Reshaping a minibinder for a RES domain protein

A proline set into a helix offered its nonpolar ring as a landmark on the target, a RES domain-containing protein from Chitinophagaceae. A 72-residue minibinder was modelled against the largely hydrophobic surface around it.

Target, possibly one domain of the full protein: MLVYRIVQKKYSQTLVAPGIEGRWNRRGQQVIYTAESIPLAFMGNMIRRAGLGFNDNFGIMIIEIPEKVFIEQLKVEDLKKGWRDSTLICQEAMADWYTSHKSAVMKVPSAVLSTNSNYVLNTTHADYSKIKLISSLDLVPDERIDEIIRRYNR

Starting binder: SEKYVMEYENEKGEKLELVLSAEQFKGMSVQQILGVFGNIFQKLMKNYNVSDKQEEELFEAFLKVYDEVMSQ

Here is the predicted structure of the unmutated complex.
Amino acid sequence: MLVYRIVQKKYSQTLVAPGIEGRWNRRGQQVIYTAESIPLAFMGNMIRRAGLGFNDNFGIMIIEIPEKVFIEQLKVEDLKKGWRDSTLICQEAMADWYTSHKSAVMKVPSAVLSTNSNYVLNTTHADYSKIKLISSLDLVPDERIDEIIRRYNR
Amino acid sequence: SEKYVMEYENEKGEKLELVLSAEQFKGMSVQQILGVFGNIFQKLMKNYNVSDKQEEELFEAFLKVYDEVMSQ
Repeated sequence: MLVYRIVQKKYSQTLVAPGIEGRWNRRGQQVIYTAESIPLAFMGNMIRRAGLGFNDNFGIMIIEIPEKVFIEQLKVEDLKKGWRDSTLICQEAMADWYTSHKSAVMKVPSAVLSTNSNYVLNTTHADYSKIKLISSLDLVPDERIDEIIRRYNR
Repeated sequence: SEKYVMEYENEKGEKLELVLSAEQFKGMSVQQILGVFGNIFQKLMKNYNVSDKQEEELFEAFLKVYDEVMSQ
């Protein structure tokens, strides 16, 4: 299956974890965040960067998770209420995954759209070496916004 | 093609109607589609009062439009 990550272009050629704290990891836990679709990855990047998440400094990483790699799942029903607003809830829900070493991949609900999924990749797991960067695409700004948007004054 | 219509208002009470449909993106690459949507999102966040609910509705509409374009 394919998963997608938007990252600064200088980091788009390697699958190296930044090691910084995120929604589903504590500082020092070496993970890569990916989304189930390109638009989901894009929307997540746009939110994190307050609408400045695309230019010629960013790329779309296309990553393959082979079918033989086991994927665990954390469902919305497994999470305490308020998880969208609490990194602590999310990080606590992942704690057993980091210690169990059952899988390199955890499927999690997206805080952007909870009916959609992100995939957290544990770079320290033995199966991580099977996960491959397929290619990278550049983000290209497009100035055709006025041709697409209609405006009505009331 | 299905049309998704959304409305936004700025601090001066001026209104913007946004209409999204797959026809608007016909023949575009993935990068071009994302570029246009990114510009729309940036304009809305800079110039209009966009609630959390309105942001979610915009993302849902964009995802549906994107999927329709990629299915053609």

That proline, target P39, met F62, L63 and Y66 on the binder's second helix, while the first helix covered target F42 and M46. All structures here were computed, and every verdict on binding came from a predicted rating of the interface, never a measurement. Each mutant was made from the working design, the best binder so far, and mutation numbers refer to the binder.

M28W+Q31W was expected to reduce affinity. The binder's loop residue M28 had grazed target R144, and Q31 in the first helix had rested on target L137. With both replaced by bulky tryptophans, the binder could not be placed reliably, leaving the cause unclear.

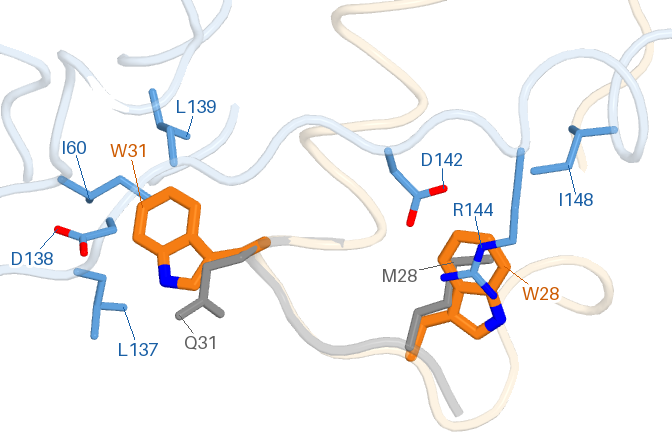
M28W+Q31W overlaid on the earlier pose near target L137 and R144, with old side chains gray, new ones orange and target residues blue. Only one of the repeated predictions is pictured each time, with dashes for its possible hydrogen bonds; the text goes by what most predictions agree on, which may be fewer bonds.

K43Y+Y48F left predicted affinity about the same. Position 43 in the first helix traded a salt bridge with target D146 for packing against target I149, and loop position 48 made no lasting contact. Removing a positive charge near target R151 may have offset the lost bridge.

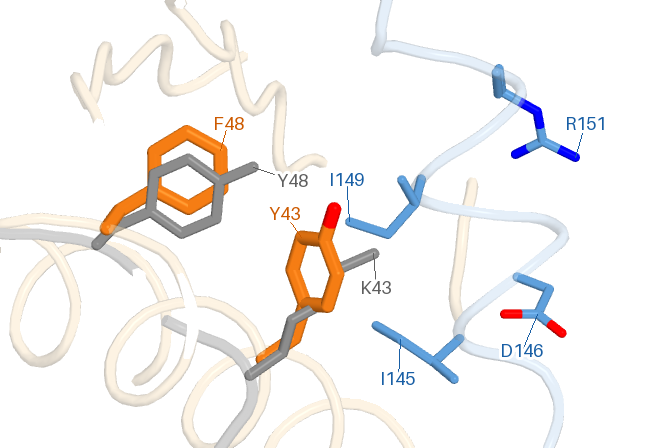
K43Y+Y48F beside target D146, I149 and R151.

For F41V+E56F, the expectation was reduced affinity. The small valine in the first helix still met target M46 but fell short of G51. In the second helix, phenylalanine gave up a salt bridge with target R84 for only glancing contacts. Either loss could have mattered.

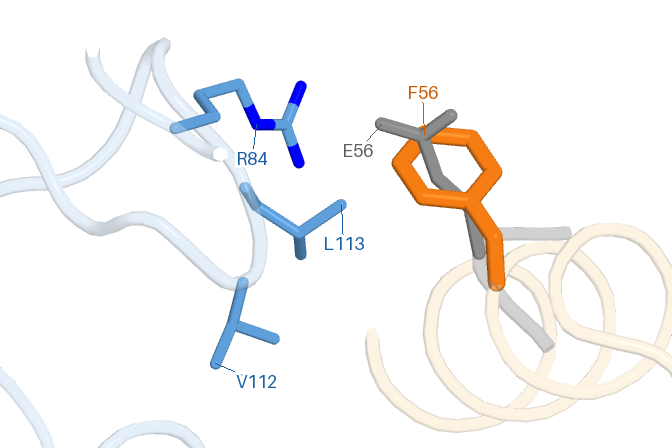
E56F beside target R84, V112 and L113.

K15E+L16N was expected to make little difference to affinity. Both positions, on the second strand, ended up without steady contacts, although the leucine had lain against target I149 and R151. The binder shifted, and new contacts from its V30 and Q31 perhaps compensated.

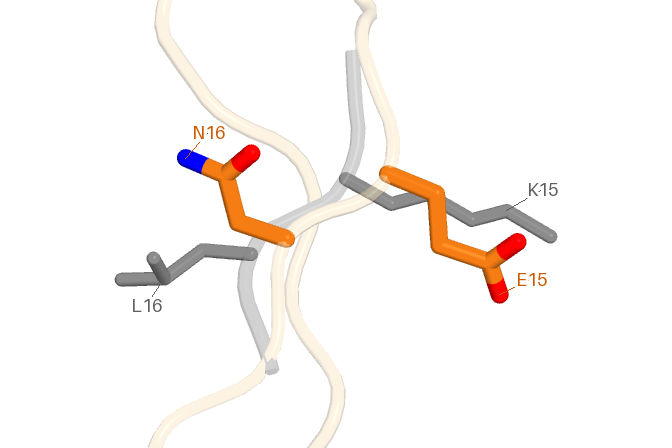
K15E+L16N, with the old binder overlaid on the new pose.

G38F+L63A was predicted to reduce affinity. The new ring in the first helix reached target F42, M46 and F54, but binder L34 lost target F42 and L139. In the second helix, alanine barely reached target P39, where leucine had packed. The added contacts apparently did not repay those lost.

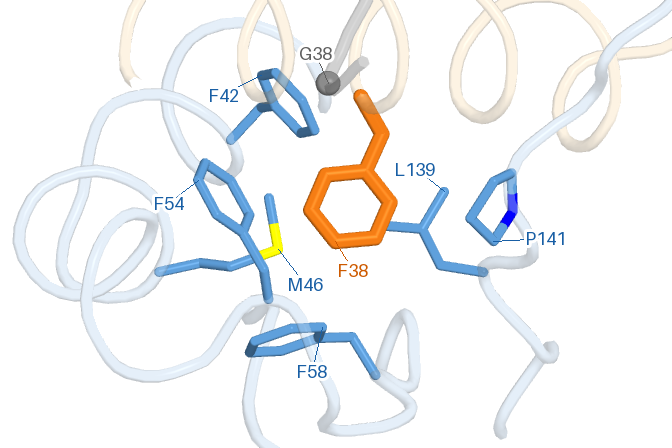
G38F among target F42, M46, F54 and P141.

Q31K+Y66L was expected to reduce affinity sharply. The original side chains had met target L137 and P39, respectively, and the mutant had no dependable pose. Aromatic rings often pack well against proline, so losing the tyrosine was one plausible cause.

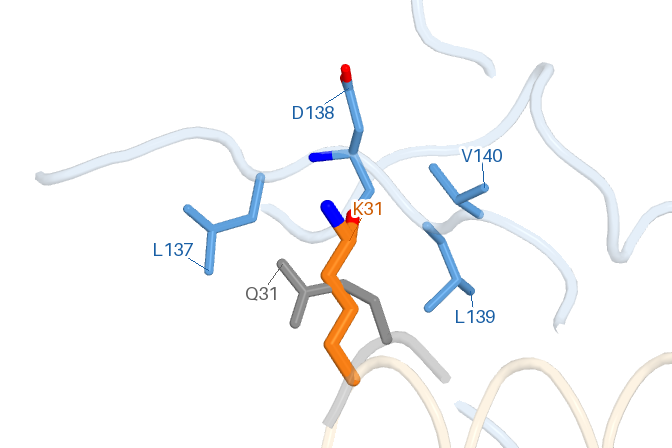
Q31K near target L137, D138 and L139.

With F41Q+Y66E, a large reduction in affinity was again expected. Polar side chains replaced the rings that had covered target M46, G51 and P39, and no trustworthy pose emerged. Burying polar groups on these nonpolar patches would probably be costly.

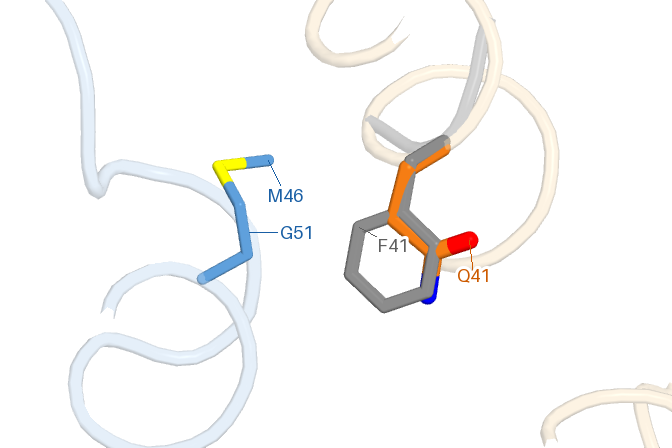
F41Q overlaid on the earlier pose near target M46 and G51.

G38E+F59W kept expected affinity roughly level. The glutamate lay against target F42 and M46 and hydrogen-bonded to the backbone of target F54. In the second helix, tryptophan retained target M43 and V112 while exchanging I47 for M46. The pose moved and other contacts lapsed, suggesting an even trade.

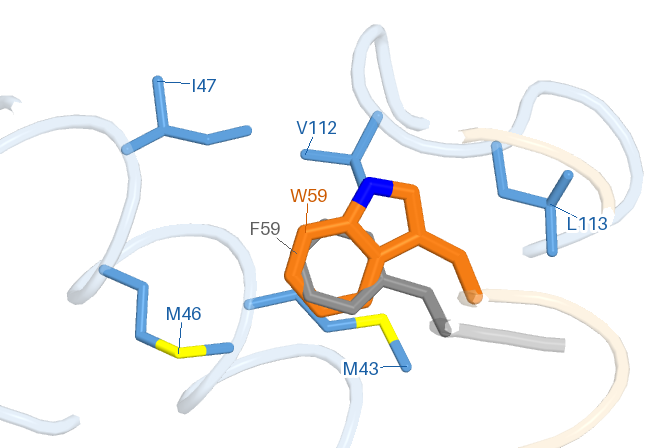
F59W among target M43, M46, I47 and V112.

L34I+Q42V was also predicted to leave affinity much as it was. In the first helix, isoleucine preserved leucine's contacts with target I38, F42 and L139 and added P39, consistent with their similar chemistry. Position 42 switched from target L52 to F54. The starting binder remained the working design.

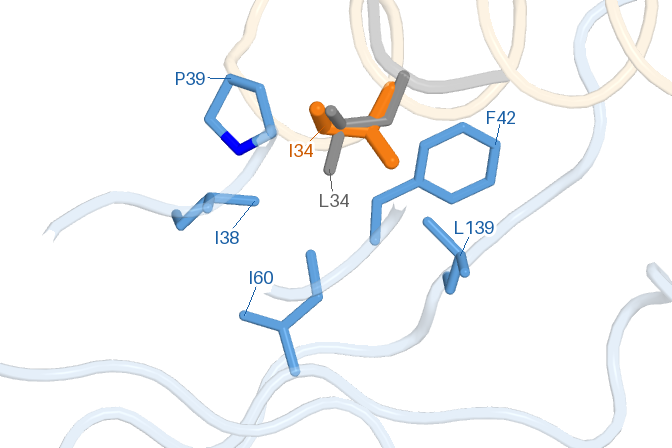
L34I among target I38, P39, F42 and L139.

N39S+E55K was expected to enhance affinity, and it became the working design. In the first helix, serine gave up asparagine's hydrogen bond to the backbone of target D142 and its packing on target I145. Position 55 in the second helix lost a faint touch on target I47. Binder Q24 gained target Y152, but the contacts did not readily explain the improvement.

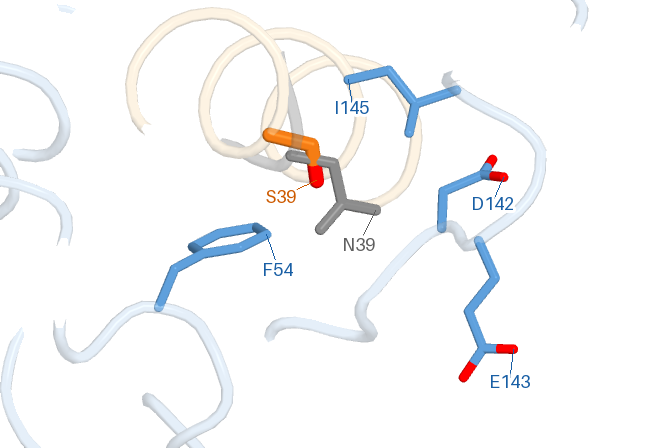
N39S near target F54, D142 and I145.

L34S+F59Y brought a steep reduction in predicted affinity. Leucine had covered target I38, F42 and L139, and phenylalanine target M43, I47, V112 and L113. The mutant could not be placed with confidence, possibly because each mutation brought a hydroxyl to a hydrophobic patch.

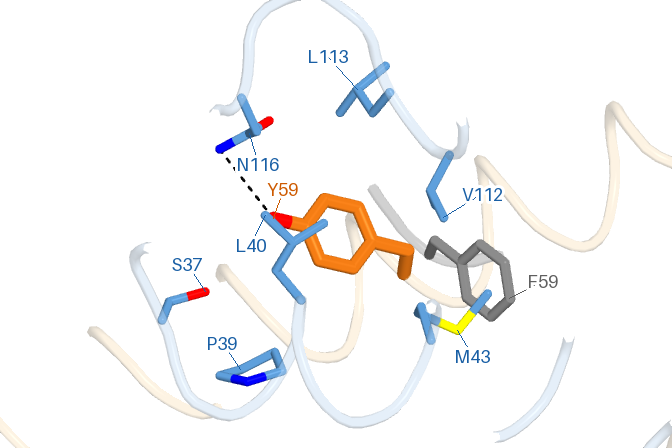
F59Y near target M43, V112 and L113.

I40V+F62I was expected to reduce affinity. Valine in the first helix kept target I145 and I149, while position 62 moved from target P39 to M43. Several contacts elsewhere disappeared, so the smaller side chains may have loosened the fit.

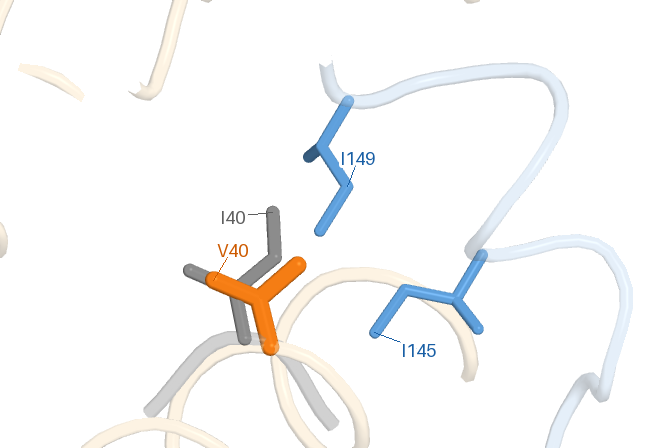
I40V beside target I145 and I149.

Q24N+G38F likewise reduced expected affinity. Loop position 24 switched from target Y152 to I148. Where glycine had scarcely touched, the ring met a patch including target F42, M46 and L139. The pose shifted and binder L34 again lost target F42 and L139, suggesting competition for that surface.

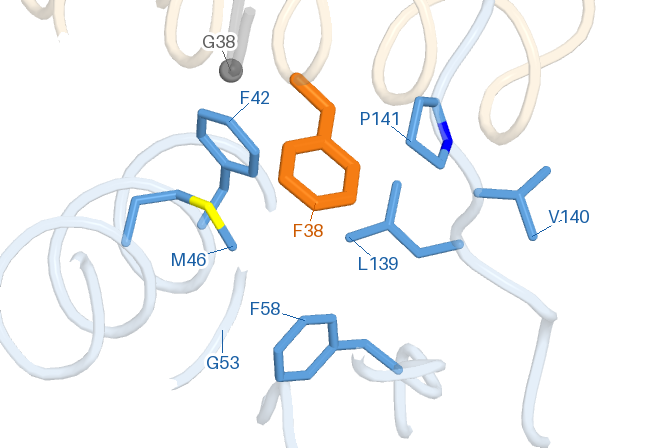
G38F among target F42, M46, L139 and P141.

For L34W+V36Y, the prediction was reduced affinity. Tryptophan kept target F42 but left I38 and L139 for P39, M43 and M46. Nearby, position 36 exchanged target D142 and I145 for I148. The binder shifted, perhaps to accommodate the extra bulk on its first helix.

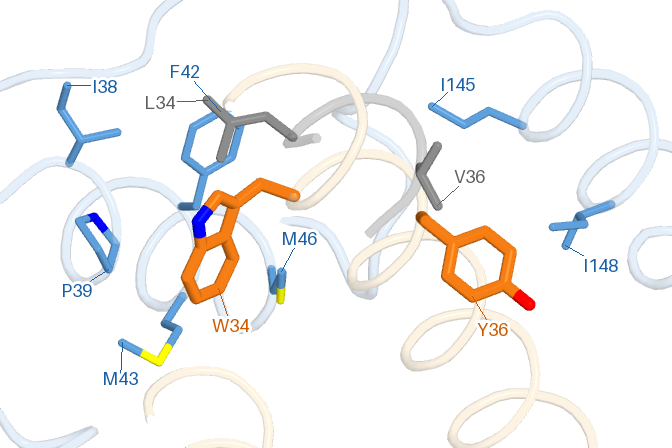
L34W+V36Y near target I38, F42, M43 and I148.

Y8F+F41Y was expected to enhance affinity, and both mutations joined the working design. Position 8, on the first strand, had no steady target contact before or after. Tyrosine at 41 kept a ring against target M46 and G51. Binder L34 gained target P39 and binder F62 moved from there to target M43, but nothing clearly accounted for the gain.

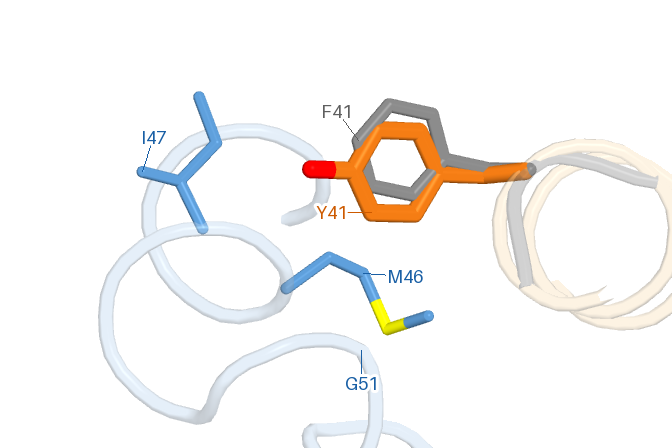
F41Y beside target M46 and G51, with the old binder overlaid on the new pose.

F59L+F62W was expected to reduce affinity greatly. Leucine kept target M43 and V112 but traded I47 for L113, while tryptophan reached target P39 as well as M43. The pose changed, and redistributing bulk along the second helix may have spoiled its seating.

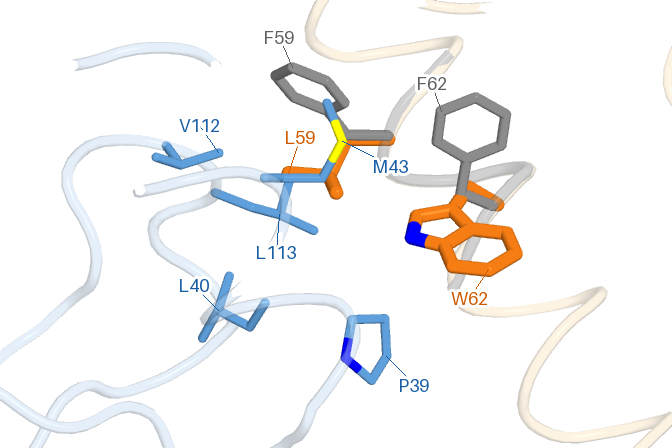
F59L+F62W near target P39, M43 and V112, with the old binder overlaid on the new pose.

G38F+M70E reduced predicted affinity. Position 70 in the second helix made no lasting contact either way, while the ring at 38 lay against target F42, M46, G53 and F54. The contacts did not explain the decline, though G38F had now fared poorly with three different partners.

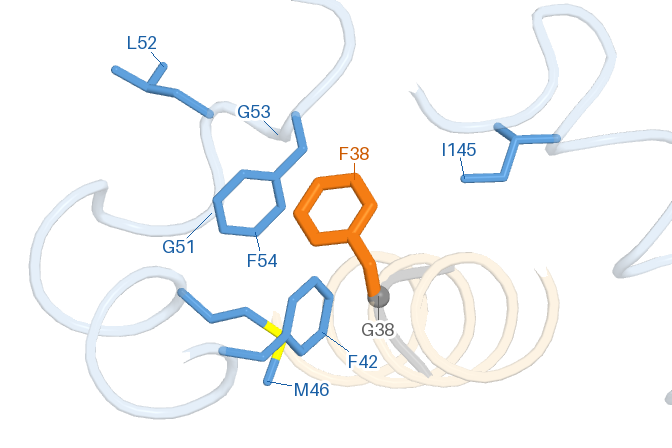
G38F near target F42, M46 and F54, with the old binder overlaid on the new pose.

S39N+F59L was expected to reduce affinity. The restored asparagine regained target I145, but leucine held only target M43, losing I47 and V112. The smaller side chain probably covered that patch less well, though the reversion could also have contributed.

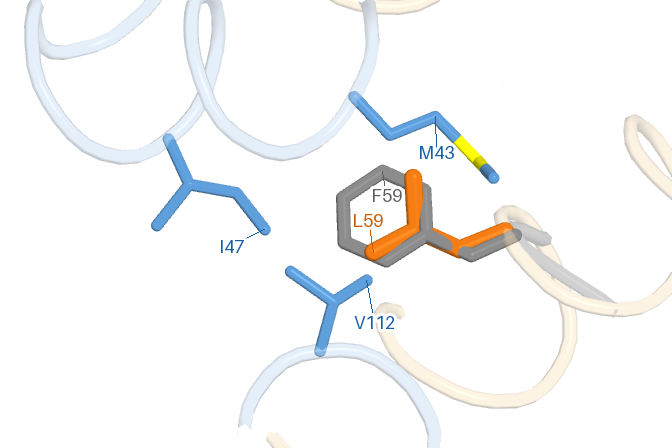
F59L near target M43, I47 and V112, with the old binder overlaid on the new pose.

The best design therefore carried Y8F+N39S+F41Y+E55K. Together, these mutations were expected to enhance affinity greatly over the start, with moderate confidence in the modelled interface.

Final binder: SEKYVMEFENEKGEKLELVLSAEQFKGMSVQQILGVFGSIYQKLMKNYNVSDKQKEELFEAFLKVYDEVMSQ

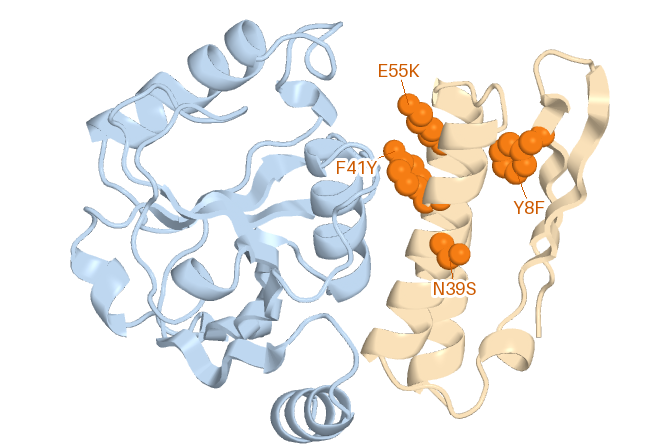
The final complex, with the target pale blue, the binder pale orange and the side chains changed from the start as orange spheres.

For this target, the predictions favored two helices presenting closely fitted hydrophobic side chains. On the binder's first helix, that meant leucine or isoleucine at 34 against target I38 and F42, supported by binder V30 and Q31, and an aromatic ring at 41 over target M46 and G51. On the second, it meant phenylalanine at 59 against target M43, I47 and V112, with tryptophan tolerated in one pairing. Binder F62 covered target M43, binder L63 and Y66 met target P39, and binder E56 formed a salt bridge with target R84.

Mutations came in pairs, so individual effects, including those of the four retained, remained inferences. With that caution, the predictions argued against phenylalanine at binder position 38, serine or tryptophan at 34, leucine or tyrosine at 59, shrinking 62 or 63, and removing the rings at 41 and 66.